# Shaping a minibinder against a DUF7344 domain

A histidine near the end of a helix is the landmark of this site, with an isoleucine and an alanine on the preceding turn and arginines nearby. The target is a DUF7344 domain-containing protein from Natranaeroarchaeum, and the binder is a helical miniprotein of 63 residues.

Target sequence: MTTNTPSDSATAPPEELFGAVASEPRQVALRAIAATEDRPIELEHLAERVAGELHVGGATMTEAERVRIALHHNHLPKLEESGLIRYDEDGKTVDVAGNGLDRRVLELIEPTGMAD

Starting binder: SRAVRYFRREMERVMRESPHDEEALARFESILVYFIEQGSDSEREKRELRRILREFRRRVAAR

The two are predicted to dock like this:
Amino acid sequence: MTTNTPSDSATAPPEELFGAVASEPRQVALRAIAATEDRPIELEHLAERVAGELHVGGATMTEAERVRIALHHNHLPKLEESGLIRYDEDGKTVDVAGNGLDRRVLELIEPTGMAD
Amino acid sequence: SRAVRYFRREMERVMRESPHDEEALARFESILVYFIEQGSDSEREKRELRRILREFRRRVAAR
Repeated sequence: MTTNTPSDSATAPPEELFGAVASEPRQVALRAIAATEDRPIELEHLAERVAGELHVGGATMTEAERVRIALHHNHLPKLEESGLIRYDEDGKTVDVAGNGLDRRVLELIEPTGMAD
Repeated sequence: SRAVRYFRREMERVMRESPHDEEALARFESILVYFIEQGSDSEREKRELRRILREFRRRVAAR
């Protein structure tokens, strides 16, 4: 029997959260989603933004295509499983899930400055 | 896995439709390599995808 708590612990369990944010592409994707006010976000747009963040100086169209396929088949499903986003696979759109991008999550995905 | 099925279908499609189009072949290979390195979190999935990559490379070399 699962109970609600009065605290901010209603988001993903810590183990699932760490797994979801352990991947640099997933961290970049979450930051891009958090920074985008026009939601839901089209997968193609998200992929372009993520590819641009992963490639200093900008990304080629092929790099965006690589990221789009990885987002669609792996990263977005995993982020949805963790309760962080909502992914409409048929519509190819992404939105935030409830309180999925709370302050706790945003702090975990901030760039450290010493990472690649 | 969903990704393994996707890349198998895509390999068959590319080899059927564009067997001598160097750019299309290179694009497929590049995307698959990227997915193995950055898109997959499963060693089992990576092994299956690497098998697809080796098969693709053999088929390209034979053509």

All structures and binding effects here are model predictions, so experiments might show something different.

The binder's second helix lies along target residues E65 to H75, its first helix reaches I69 and the landmark H73, and a loop meets R26 and K78. Mutations are always in the binder. Each trial modifies the reference, meaning the best design so far.

## Trial 1: Y34W and R44E

As a variant of the reference, Y34W with R44E is a weaker predicted binder. Y34, on helix 2, rests against the target's R66 and V67, while R44, on helix 3, makes no lasting contact. The variant has no reliable placement, and either the larger ring or the reversed charge could be responsible.

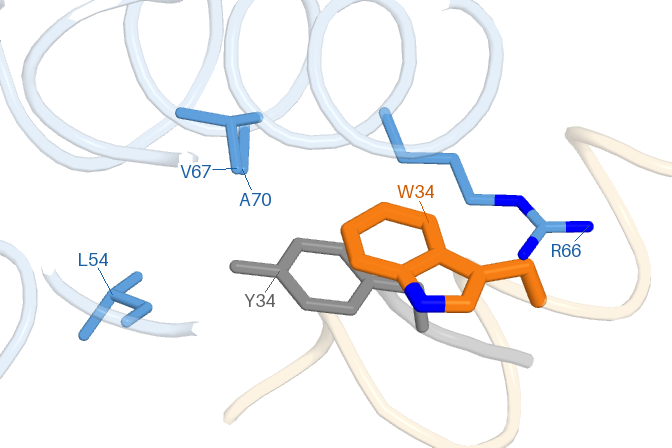
Y34W beside target L54, R66, V67 and A70, with the old side chain gray, the new one orange and target residues blue. The close-ups each come from a single predicted structure, whose polar contacts are dashed; only those that persist from model to model count as bonds in the text.

## Trial 2: Y6M, S40F and D41Y

Per the model, combining Y6M, S40F and D41Y probably impairs recognition of the target. In the reference, Y6 leans on target I69 and H73, and loop residue S40 grazes N74. Its neighbour D41 forms a salt bridge with R26, hydrogen-bonds to N74 and rests against K78. Losing that acid between basic residues may help explain why the variant docks uncertainly.

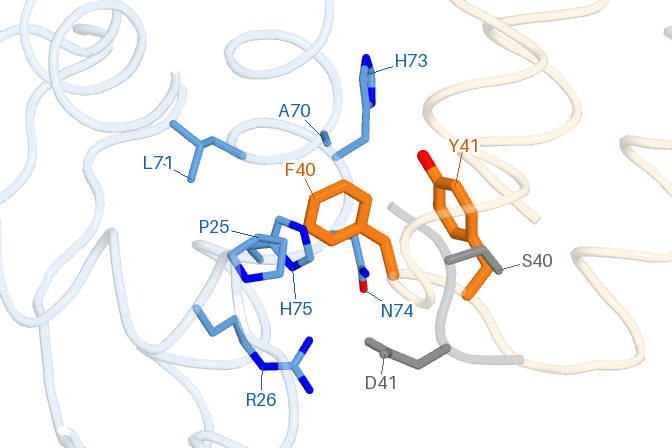
D41Y and S40F, overlaid on the reference pose, near target R26, H73, N74 and H75.

## Trial 3: Y34W

Y34W alone is worth a look, because it impairs predicted binding. Tyrosine's contacts with target R66 and V67 give way to an unresolved interface. In this background, then, tryptophan is costly even without R44E, perhaps because its larger ring fits poorly.

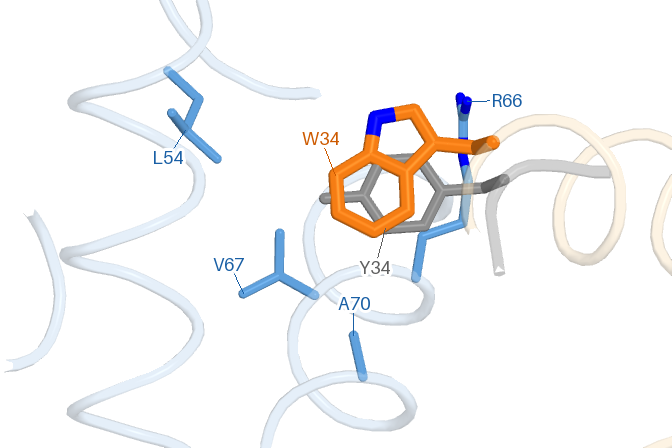
Y34W near target L54, R66, V67 and A70.

## Trial 4: F35L, G39L and D41K

Judged against the reference, the set F35L, G39L and D41K confers diminished predicted binding. F35 covers target I69, A70 and H73, and G39 makes a backbone hydrogen bond to N74. Leucines shrink the first and enlarge the second, while lysine brings positive charge toward R26 and K78. Any of these could unsettle the pose, and the starting design remains the reference.

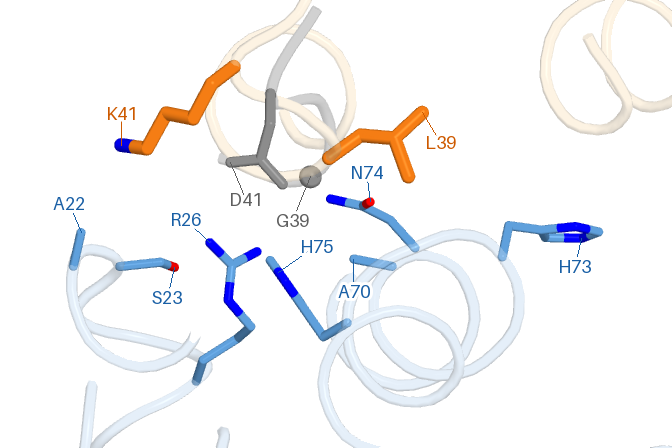
D41K and G39L, overlaid on the reference pose, near target S23, R26, N74 and H75.

## Trial 5: R2N, S18N and F35Y

With R2N, S18N and F35Y, the design is a far stronger predicted binder. On helix 1, position 2 trades a salt bridge with target E89 for a hydrogen bond to H73, and binder A3 now meets H73 too. Y35 keeps A70 and H73 but exchanges I69 for N74, a polar neighbour that may suit a hydroxyl-bearing ring. Loop position 18 stays out of contact. Closer engagement of H73 plausibly helps, though the credit cannot be divided. All three mutations enter the reference.

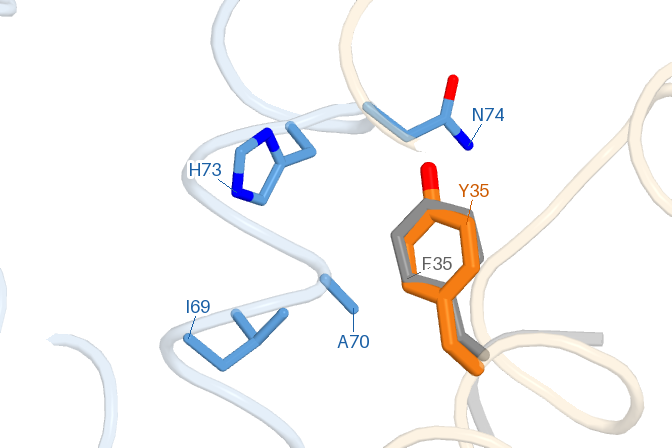
F35Y among target I69, A70, H73 and N74.

## Trial 6: Y6S, Y34W and Q38L

Per the model, Y6S, Y34W and Q38L together probably impair recognition severely. Serine removes the ring lying on target I69 and H73, tryptophan enlarges the one on R66 and V67, and leucine replaces a polar residue that skims H75. No dependable pose emerges to separate these effects.

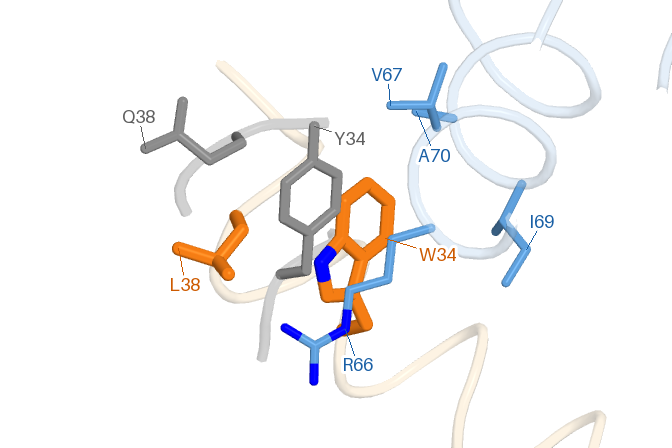
Y34W and Q38L near target R66, V67, I69 and A70.

## Trial 7: F7Q and L32V

The pair F7Q and L32V merits a look, because it improves predicted binding. F7, on helix 1, sits against target I69, which glutamine only brushes, and binder Y35 regains its contact there. Position 32, on helix 2, has no steady target contact before or after. The mutations may give Y35 room to settle, and both are carried forward.

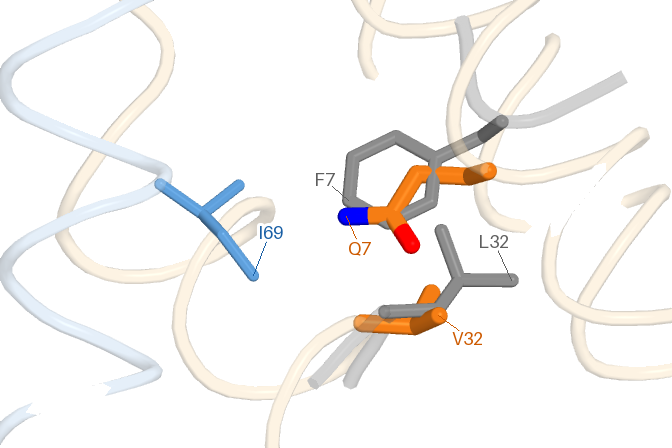
F7Q and L32V, shown with target I69.

## Trial 8: I31V, Q38V and D41L

Judged against the reference, the combination I31V, Q38V and D41L confers greatly diminished predicted binding. I31, on helix 2, nestles against target E65, R66 and I69, and valine has less reach. Valine also favors helices less than Q38, which makes a backbone hydrogen bond to H75, and leucine cannot reproduce D41's salt bridge to R26. The variant cannot be placed reliably.

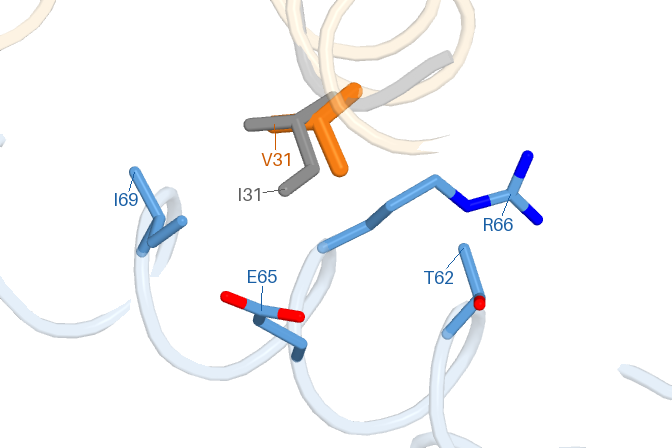
I31V, overlaid on the reference pose, near target T62, E65, R66 and I69.

## Trial 9: R27E and Q38G

Carrying R27E and Q38G, the variant is a much weaker predicted binder, with no clear docking position. R27, on helix 2, lies against target T62, and an acid there might be repelled by nearby E65. Glycine may also loosen the helix where it hydrogen-bonds to H75.

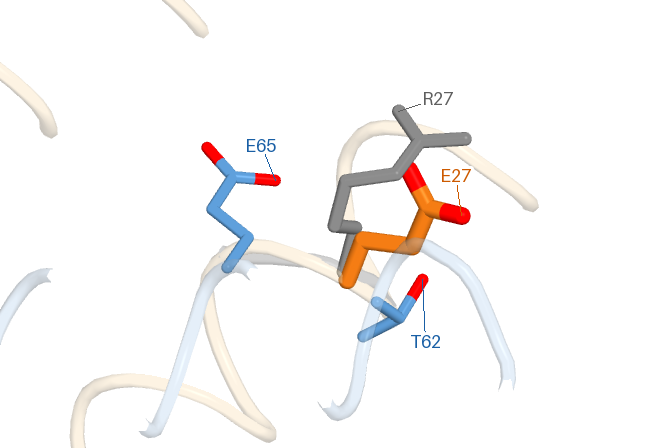
R27E, overlaid on the reference pose, near target T62 and E65.

## Trial 10: Q7I

Per the model, Q7I probably impairs recognition sharply. Glutamine's glancing touch on target I69 disappears, and isoleucine finds no steady partner. So small a contact change does not explain the loss, but a hydrophobic side chain near I69 is evidently no guarantee of useful packing.

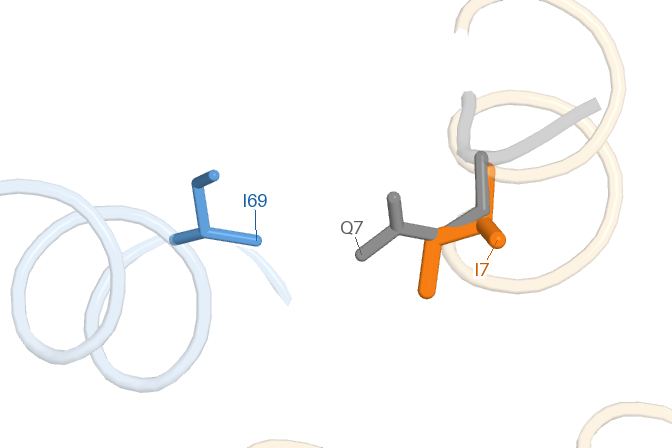
Q7I near target I69.

## Trial 11: N2D, Y34K and Q38D

The set N2D, Y34K and Q38D deserves a look, because it greatly impairs predicted binding. It puts acids at N2, which now just grazes target H73, and at Q38, beside H75. Lysine replaces the ring covering R66, V67 and A70, bringing a like charge toward the arginine. The pose is too uncertain to show which change matters most.

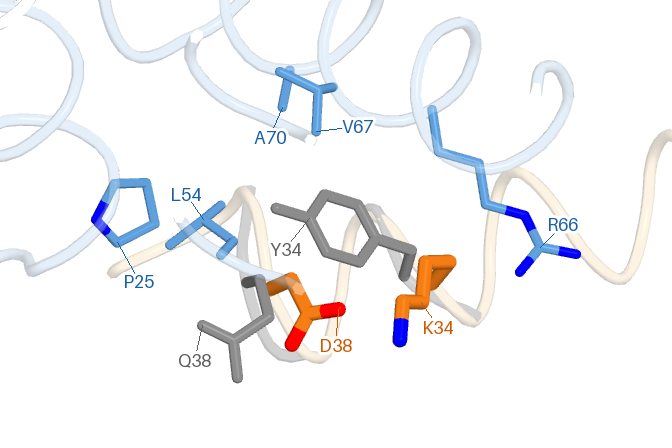
Y34K and Q38D near target P25, L54, R66, V67 and A70.

## Trial 12: A3G, Q7R and Q38I

Against the reference, A3G, Q7R and Q38I confer much poorer predicted binding. Glycine deletes the methyl group touching target H73, arginine adds charge near I69, and isoleucine puts a branched side chain at the backbone contact with H75. Less stable helices might contribute to the ill-defined complex.

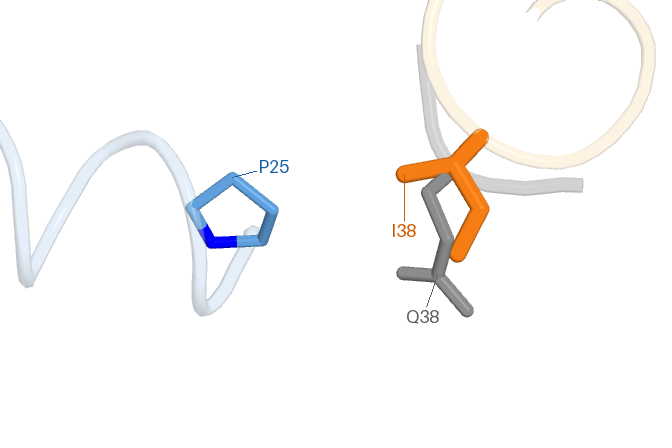
Q38I near target P25.

## Trial 13: I31M and G39D

With I31M and G39D, the variant is a far weaker predicted binder and lacks a convincing pose. Flexible methionine may fit target E65, R66 and I69 less snugly than isoleucine. Aspartate adds bulk and charge where glycine lets the backbone approach N74.

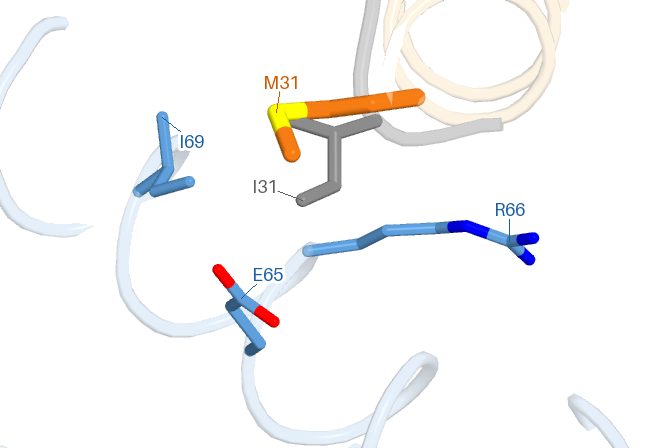
I31M near target E65, R66 and I69.

## Trial 14: I31F, Y34S and G39Q

Per the model, the trio I31F, Y34S and G39Q probably damages recognition badly. Phenylalanine may crowd target E65, R66 and I69, serine is too short to cover V67 and A70 as tyrosine does, and glutamine may obstruct the approach to N74. The resulting placement is unreliable.

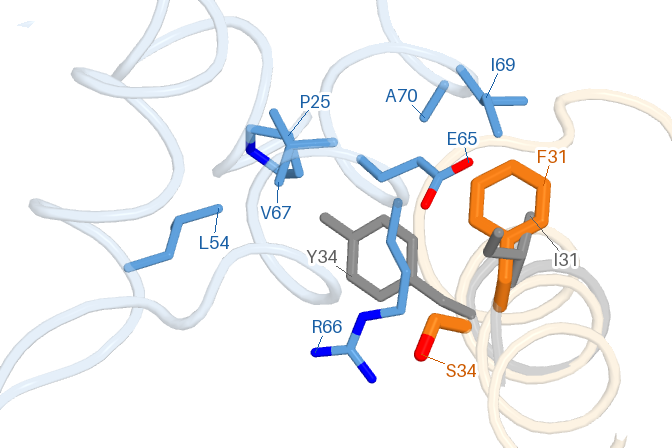
I31F and Y34S, overlaid on the reference pose, near target E65, R66, V67, I69 and A70.

## Trial 15: N2R and Y35F

N2R with Y35F is worth examining, because it strongly impairs predicted binding. Both restore starting residues: N2 lightly touches target H73, and Y35 spans I69, A70 and H73. With them reverted, the model finds no trustworthy pose. At least one of the two therefore seems important, though they change together again.

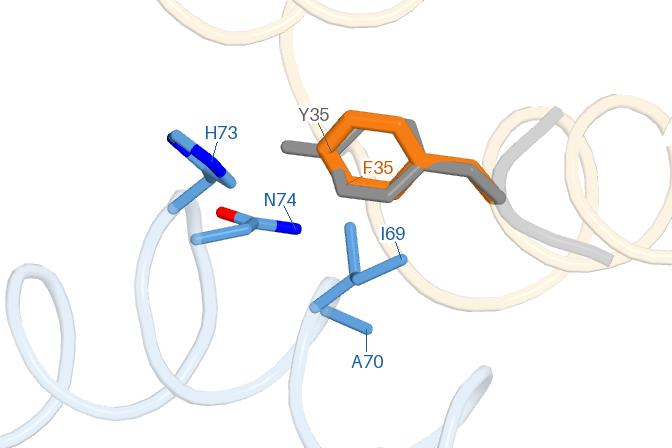
Y35F among target I69, A70, H73 and N74.

## Trial 16: Y6W, R27L and Y34K

Judged against the reference, the set Y6W, R27L and Y34K confers greatly reduced predicted binding. It enlarges the ring on target I69 and H73, removes the arginine on T62, and again puts lysine near R66. The docking is uncertain, and the causes cannot be separated.

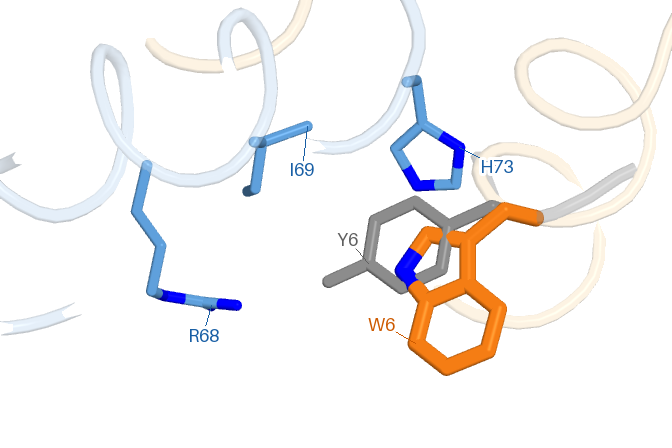
Y6W, overlaid on the reference pose, near target R68, I69 and H73.

## Trial 17: Y34W

As a variant of the current reference, Y34W is a stronger predicted binder. Tryptophan keeps tyrosine's contacts with target R66, V67 and A70 and extends to P25 and L54, a nonpolar surface suited to a broad ring. The same mutation loses ground in trial 3, so the changes adopted since then presumably help seat it, although the contacts do not show how. W34 is kept.

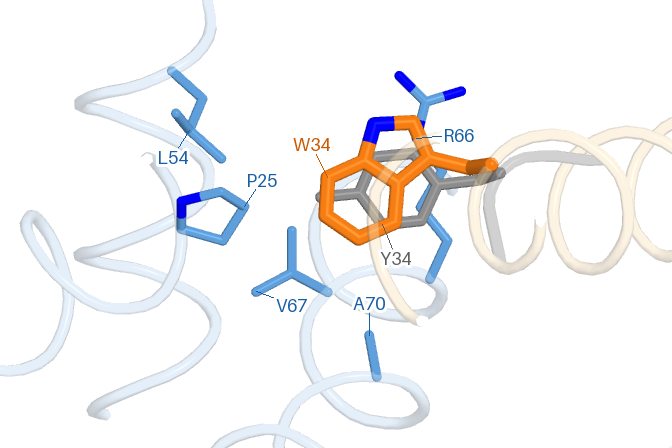
Y34W among target P25, L54, R66, V67 and A70.

## Trial 18: N2S

Per the model, N2S probably impairs recognition considerably. Serine makes a hydrogen bond to target H73, which asparagine only skims. Elsewhere, however, packing is lost between binder R27 and target T62, between I31 and R66, and between W34 and P25. The local bond may come with a shift that loosens helix 2.

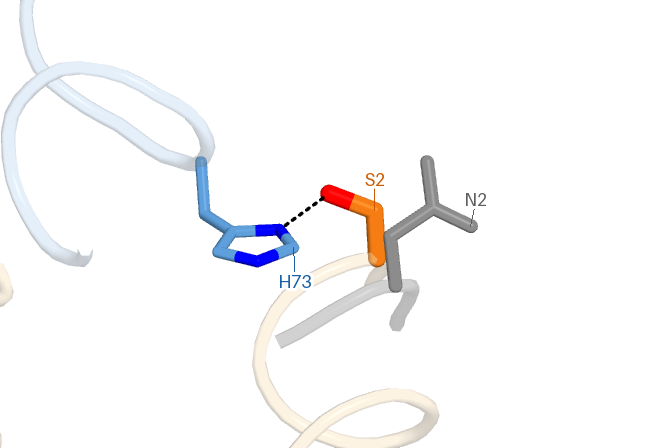
N2S beside target H73.

## What this target wants from a binder

The best design comes from trial 17. It carries R2N, F7Q, S18N, L32V, Y34W and F35Y, and is predicted to bind far better than the start, with a confidently modelled interface.

Final binder: SNAVRYQRREMERVMRENPHDEEALARFESIVVWYIEQGSDSEREKRELRRILREFRRRVAAR

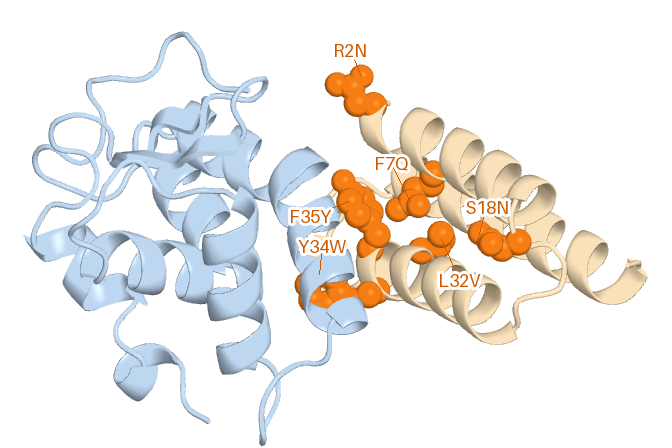
The final complex, with the target pale blue, the binder pale orange and side chains that differ from the start as orange spheres.

The predictions favor a hydrophobic and aromatic centre on helix 2: isoleucine at 31 against target E65, R66 and I69, tyrosine at 35 over I69, A70 and H73, and tryptophan at 34 reaching P25, L54 and V67. Tryptophan helps only in the later background. On helix 1, small A3 and aromatic Y6 meet H73, while asparagine at 2 and glutamine at 7 are preferred despite little direct contact.

Polar contacts frame this centre. Binder R27 and S30 hydrogen-bond to target T62 and R66, Q38 and G39 make backbone hydrogen bonds with H75 and N74, and acidic D41 pairs with R26 beside K78.

The predictions disfavor serine at 2 and isoleucine at 7, each tested alone. On weaker evidence from combined mutations, they also discourage replacing Y6, R27, I31 or Q38, losing the ring at 34, adding a side chain at 39, or removing the acid at 41.